Biochemist: How does a helical minibinder cover a patch of greasy strands and loops while satisfying the polar groups among them? The target is a cupin domain-containing protein from Nonomuraea.

Target: MNEFCGPLRLGYDAAVVSSSGLAVTEVRELPAPFKCALFTVPQGATTELDQHDVAEMWFIHHGSGTLLSDGEELAVRAGDAIHFPGRVPHQLRNTGGEPLEVFSVWWQE

Starting binder: MRTIAEELAELWRKAQRIVAEGGGEEAWRELRREAEERARRQDRAALELLGSFVEFLREFMEARQ

Computed backbone of the complex, before any changes:
């Protein structure tokens, strides 16, 4: 018998907010082979430069901005998906007029 | 053949369409089915990852409407 499992109910940690207003909320206890977080870059703010071994993707949920990665600048906007293979440096600047909301997913390959 | 990253990106776009069109259970079930079909051609780890991702997208996107 095939059984439909209902939607996954997500738990979230409390948001961690930096002095620049960057807010990061990690999804708790996700029964999946990836981890994820929501982060919000307030207007005019820039994330810290990040670099790590895990593969990561950013899914732009709301807003627009400028991605700085591997020496390149790219415009990003809601609906975009960006992939960072492991060890690729990345940084996001909110150059738009709204809070820039990003859903981040990372996993070991 | 698409990479895992490319598959995740496509699922993200389709999930956005489901939300934009007001889709319900059937639309999400069909997206899950599609993800699993593509993953089955790769391996077991892909099956778990892509299937779980669709369930996550549904919960995340419906909570933020």
């Amino acid at each position: 018998m095939n059984e439909f499992c209902g939607p996954l109910r997500l738990g979230y940690d409390a948001a961690v907010v930096s002095s620049s207003g960057l807010a990061v909320t990690e999804v708790r206890e996700l029964p999946a082979p990836f981890k994820c977080a929501l982060f919000t870059v307030p207007q005019g703010a820039t994330t810290e430069l990040d670099q790590h071994d895990v593969a990561e993707m950013w899914f732009i949920h709301h807003g627009s901005g400028t991605l700085l990665s591997d020496g390149e600048e790219l415009a990003v906007r809601a609906g975009d998906a960006i992939h960072f293979p492991g060890r690729v440096p990345h940084q996001l600047r909110n150059t738009g007029g709204e809070p820039l909301e990003v859903f981040s997913v990372w996993w070991q390959e | 053949m698409r990479t895992i990253a490319e598959e995740l990106a496509e699922l993200w776009r389709k999930a956005q369409r489901i939300v934009a069109e007001g889709g319900g259970e059937e639309a999400w079930r069909e997206l899950r089915r599609e993800a699993e079909e593509r993953a089955r051609r790769q391996d077991r780890a892909a099956l778990e990852l892509l299937g779980s991702f669709v369930e996550f997208l549904r919960e995340f996107m419906e909570a933020r409407q």

Structural biologist: My answers rest on structures and binding outcomes that are computed, not measured.

Biochemist: Take binder mutations p.Ala5Glu + p.Phe53Asn + p.Phe60Trp. Ala5 touches target Met57 and His83; the phenylalanines cover target Phe34, Leu38, Phe59 and Phe103. Would you agree this variant should bind better?

Structural biologist: No, predicted binding is far worse, with no reliable placement. Polar side chains may be costly to bury here.

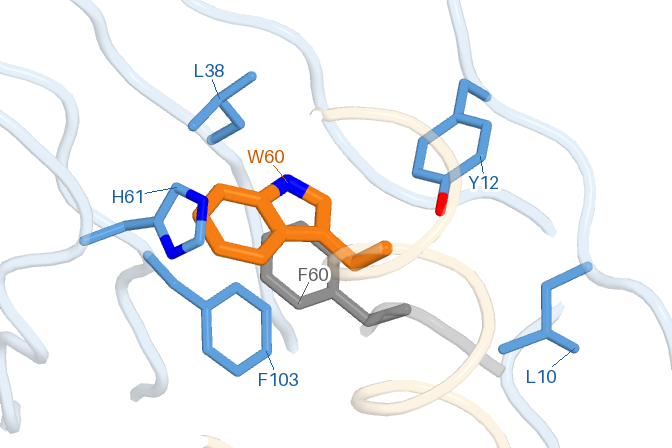
Binder p.Phe60Trp near target Leu38 and Phe103, with the old side chain gray, the new orange and target residues blue. In every panel, a dashed line is a polar contact in that particular model; some don't hold up in repeat predictions, and the text doesn't count them.

Biochemist: In p.Ile4Val + p.Phe53Thr + p.Arg58Tyr, the original residues respectively meet target Trp107, cover those target phenylalanines and graze target Phe4. Stronger or weaker?

Structural biologist: Weaker, as modelled, and its position is uncertain. Shrinking binder residues 4 and 53 may sacrifice hydrophobic contact.

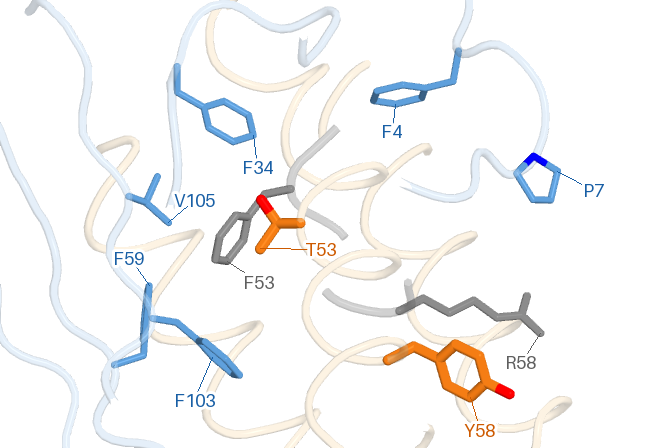
Binder p.Phe53Thr + p.Arg58Tyr with target Phe4, Phe34 and Phe59.

Biochemist: Binder Leu8 rests against target Met57 and Trp107. Where does p.Leu8Trp land relative to the start?

Structural biologist: Below it in predicted binding. No dependable pose emerges; perhaps the indole is too bulky.

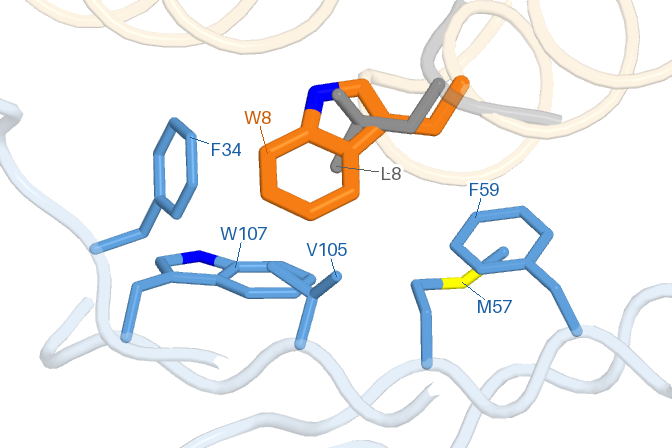
Binder p.Leu8Trp with target Met57 and Trp107.

Biochemist: Consider p.Gln16Arg + p.Phe56Leu + p.Phe60Leu. Gln16 grazes target Gly79, Phe56 spans target Leu10, Val27, Leu30, Phe34, Cys36 and Phe103, and Phe60 meets target Leu38 and Phe103. A better binder: agree or disagree?

Structural biologist: Agree, it is predicted to bind better and becomes the best design so far. Arg16 settles against target Gly79, Leu56 keeps target Leu30, Phe34 and Cys36, and Leu60 retains its partners. Leucines may fit more comfortably, though no mutation is isolated.

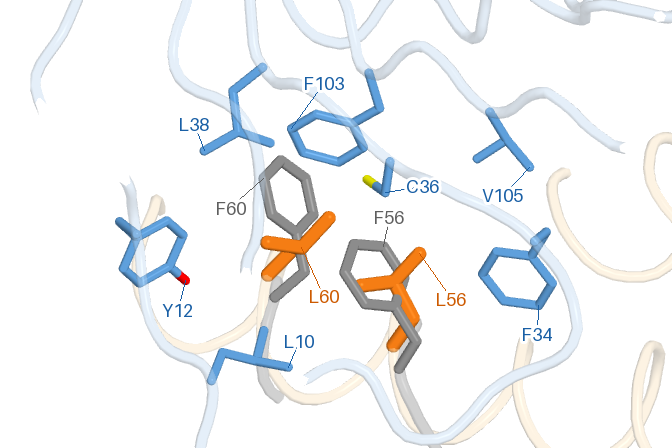
Binder p.Phe56Leu + p.Phe60Leu with target Phe34, Cys36 and Leu38.

Biochemist: Onto that, add p.Ala45Leu + p.Leu56Arg + p.Arg64Leu. Ala45 lacks steady contact, Leu56 sits as described, and loop residue Arg64 touches target Leu38 and Phe103, with a backbone hydrogen bond to His61. Stronger or weaker?

Structural biologist: Much weaker, by prediction. Leu45 reaches target Pro33 and Leu64 target His61, but Arg56 lies among target Leu10, Leu30 and Phe34, probably burying charge.

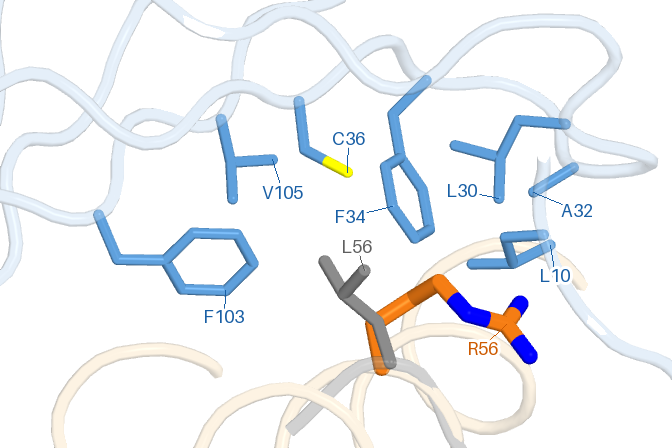
Binder p.Leu56Arg with target Leu10, Leu30 and Phe34.

Biochemist: Where does p.Arg16Val + p.Leu60Met + p.Arg64Tyr land? Arg16 contacts target Gly79; the others share target Leu38 and Phe103.

Structural biologist: Below the best design so far, computationally. Val16 loses target Gly79, Met60 target Leu38, and Tyr64 target Phe103, suggesting looser packing.

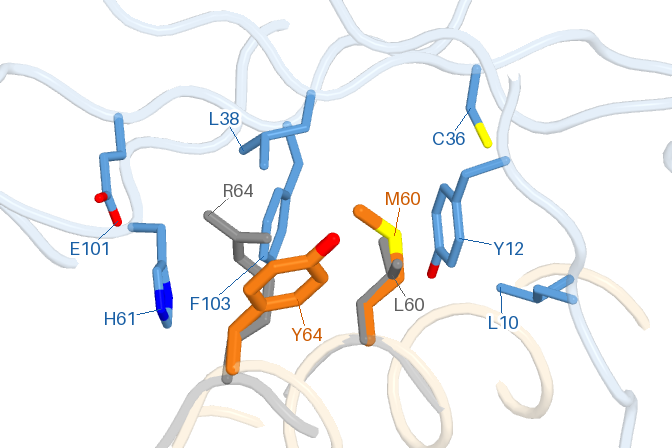
Binder p.Leu60Met + p.Arg64Tyr with target Leu38, His61 and Phe103.

Biochemist: Binder Glu59 leans on target Leu10. Suppose I claim p.Glu59Ala improves binding.

Structural biologist: The predictions agree, and it carries forward. Alanine keeps that contact, plausibly without the cost of stripping water from a carboxylate.

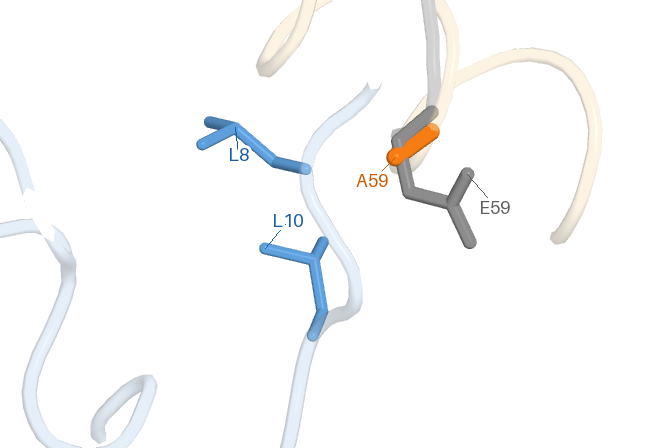
Binder p.Glu59Ala with target Leu8 and Leu10.

Biochemist: Now p.Leu47Met + p.Ala59Asn + p.Leu60Arg. Leu47 has no steady partner, Ala59 meets target Leu10, and Leu60 nestles among target Leu10, Tyr12, Leu38 and Phe103. Stronger or weaker?

Structural biologist: Far weaker in the model. Asn59 hydrogen-bonds to target Tyr12, but Arg60 keeps only target Phe103. Charge probably suits this greasy spot poorly.

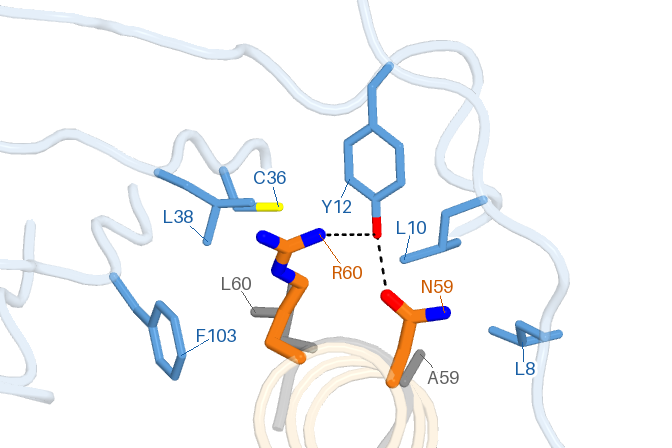
Binder p.Ala59Asn + p.Leu60Arg with target Leu10, Tyr12 and Phe103.

Biochemist: And p.Glu48His + p.Leu49Pro + p.Leu60Phe? Glu48 touches target Pro33, Leu49 target Pro33 and Phe34, and Leu60 that same spot. Where does it fall?

Structural biologist: Its predicted binding is below the best design so far. His48 disengages, while Pro49 and Phe60 still touch the target. Proline may strain the binder's third helix.

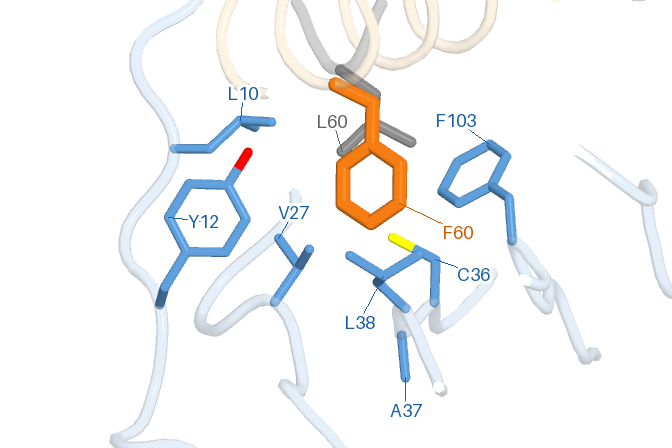
Binder p.Leu60Phe with target Tyr12, Leu38 and Phe103.

Biochemist: Take p.Leu49Tyr + p.Phe53Leu + p.Met61Ser. Leu49 and Phe53 share target Phe34, while Met61 brushes target Phe103. Stronger or weaker?

Structural biologist: Much weaker, as computed. The binder shifts, Tyr49 hydrogen-bonds to target Pro31's backbone, and Leu53 lacks phenylalanine's contact with target Phe59. Both the shift and that loss could contribute.

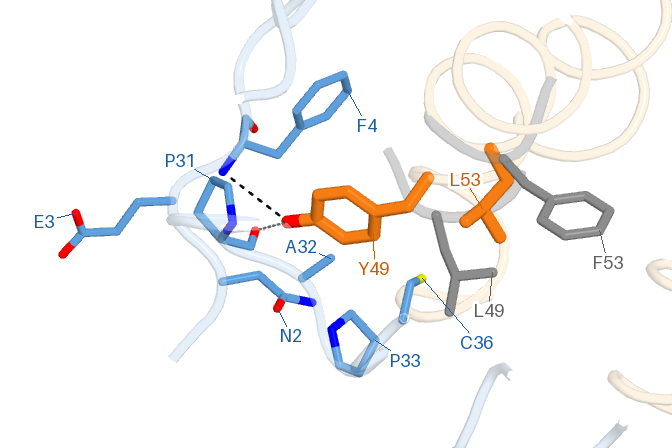
Binder p.Leu49Tyr + p.Phe53Leu with target Pro31 and Pro33, the old binder overlaid on the new pose.

Biochemist: Where does p.Ile4Thr + p.Ala5Leu + p.Glu55Ser stand? Ile4 meets target Trp107, Ala5 target Met57 and His83, and Glu55 target Leu8.

Structural biologist: Far below the best design so far, predictions say. Leu5 reaches target Trp107 while binder Thr4 and Leu8 lose it, which suggests crowding.

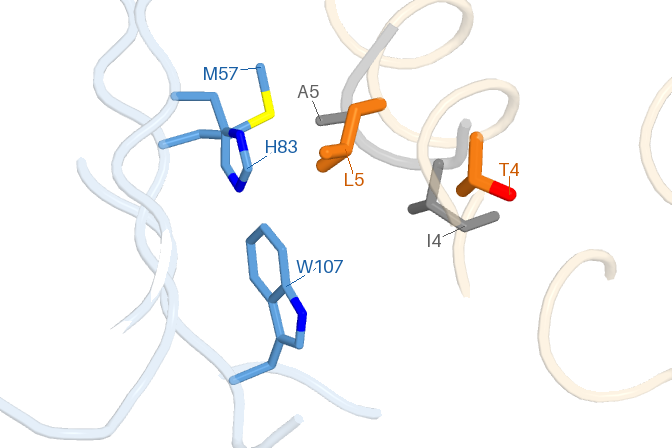
Binder p.Ile4Thr + p.Ala5Leu with target Met57, His83 and Trp107.

Biochemist: Binder Phe53 lies against target Phe34 and Phe59. Would you agree that p.Phe53Leu alone is an improvement?

Structural biologist: No, expected binding is far worse. Leucine merely skims target Phe34 and Val105, so this aromatic cluster apparently needs the ring's reach and flat face.

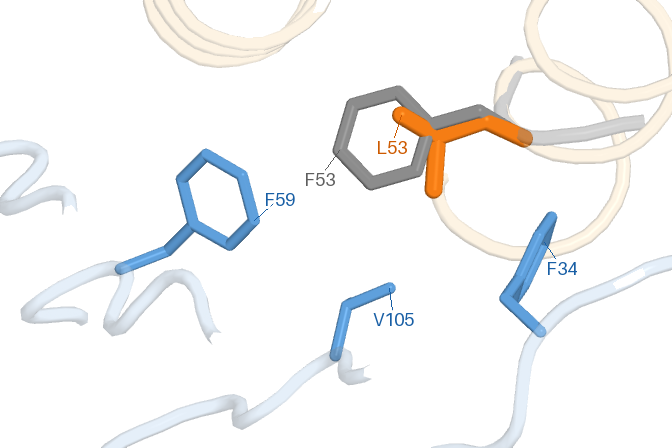
Binder p.Phe53Leu with target Phe34, Phe59 and Val105.

Biochemist: With p.Ala5Leu + p.Glu36Leu + p.Leu47Phe, stronger or weaker? Ala5 adjoins target Met57 and His83, Glu36 target Phe4, and Leu47 nothing consistently.

Structural biologist: Far weaker, by prediction. Leu36 and Phe47 make no lasting contact. Again binder Leu5 gains target Trp107 as binder Leu8 loses it, supporting crowding without proving it.

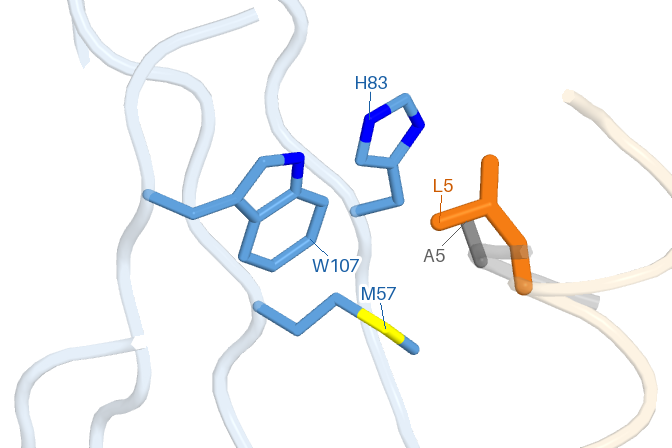
Binder p.Ala5Leu with target Met57, His83 and Trp107.

Biochemist: Then p.Glu48Tyr + p.Leu49Tyr + p.Leu56His. Glu48 and Leu49 share target Pro33; Leu56 touches target Leu10, Phe34 and Cys36. Tighter or looser?

Structural biologist: Much looser, as modelled. Tyr48 disengages, His56 moves to target Val27 and Phe103, and Tyr49 again bonds to target Pro31's backbone in a shifted pose. That tyrosine may pull the helix out of place.

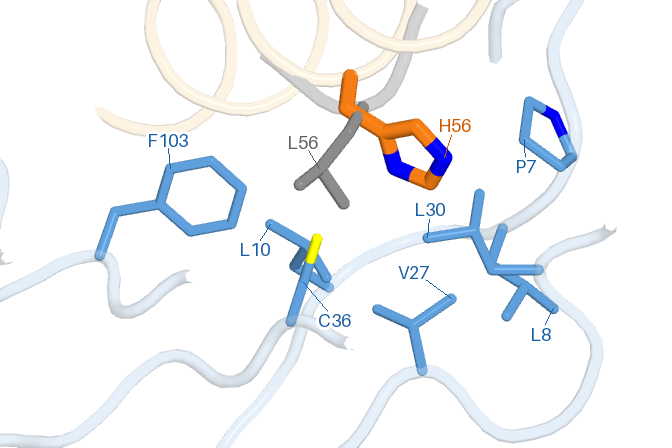
Binder p.Leu56His with target Val27, Cys36 and Phe103.

Biochemist: Where does p.Ala5Pro + p.Leu49Met + p.Arg64His land? Ala5 touches target Met57 and His83, Leu49 target Pro33 and Phe34, and Arg64 target Phe103.

Structural biologist: Above the best design so far in predicted binding, so it is kept. Pro5 and Met49 add target Trp107. His64 contacts target Leu38 and Phe103, hydrogen-bonds to Tyr12 and makes a backbone hydrogen bond to His61. Compact proline and flexible methionine may fill gaps without crowding, but the credit cannot be divided.

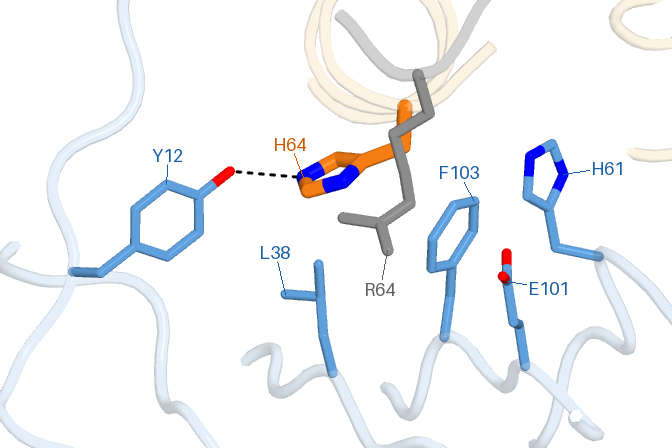
Binder p.Arg64His with target Tyr12, Leu38 and His61.

Biochemist: Binder Trp12 contacts target Phe59, Ile60, His61, Ala81 and Phe103, and hydrogen-bonds to the target backbone at Gly79 and Asp80. Agree or disagree: p.Trp12Arg should bind better?

Structural biologist: Disagree; the prediction is far worse. The binder shifts, and Arg12 retains only target Phe59. Arginine seemingly cannot reproduce the indole's combination of broad packing and hydrogen bonding.

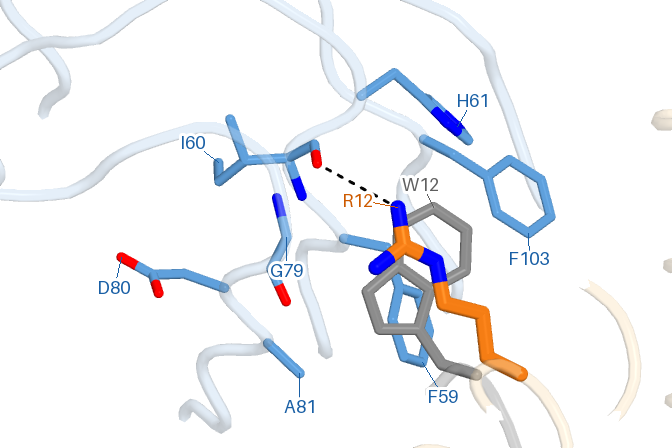
Binder p.Trp12Arg with target Phe59, Gly79 and Asp80.

Biochemist: Which design is best overall?

Structural biologist: The one carrying p.Ala5Pro + p.Gln16Arg + p.Leu49Met + p.Phe56Leu + p.Glu59Ala + p.Phe60Leu + p.Arg64His, predicted to bind far better than the start, with a confidently modelled interface.

Its sequence: MRTIPEELAELWRKARRIVAEGGGEEAWRELRREAEERARRQDRAALEMLGSFVELLRALMEAHQ

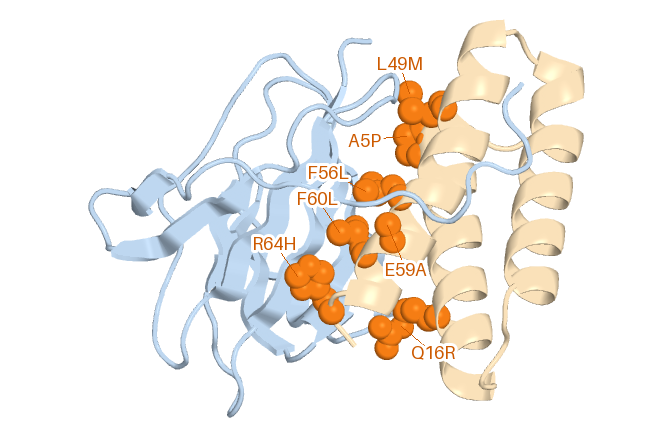
The final complex, with the target pale blue, the binder pale orange and side chains differing from the start as orange spheres.

Biochemist: So what does this target want from a binder?

Structural biologist: The predictions favor aromatic anchors at binder Trp12 and Phe53, leucine at 8 against target Met57 and Trp107, and small, uncharged alanine at 59. Single mutations support each. Combined mutations suggest, less certainly, leucines at binder 56 and 60, compact proline at 5, methionine at 49, arginine at 16 and hydrogen-bonding histidine at 64. They argue against replacing either anchor, and against tryptophan at 8, leucine at 5, tyrosine at 49 or arginine at 56 or 60.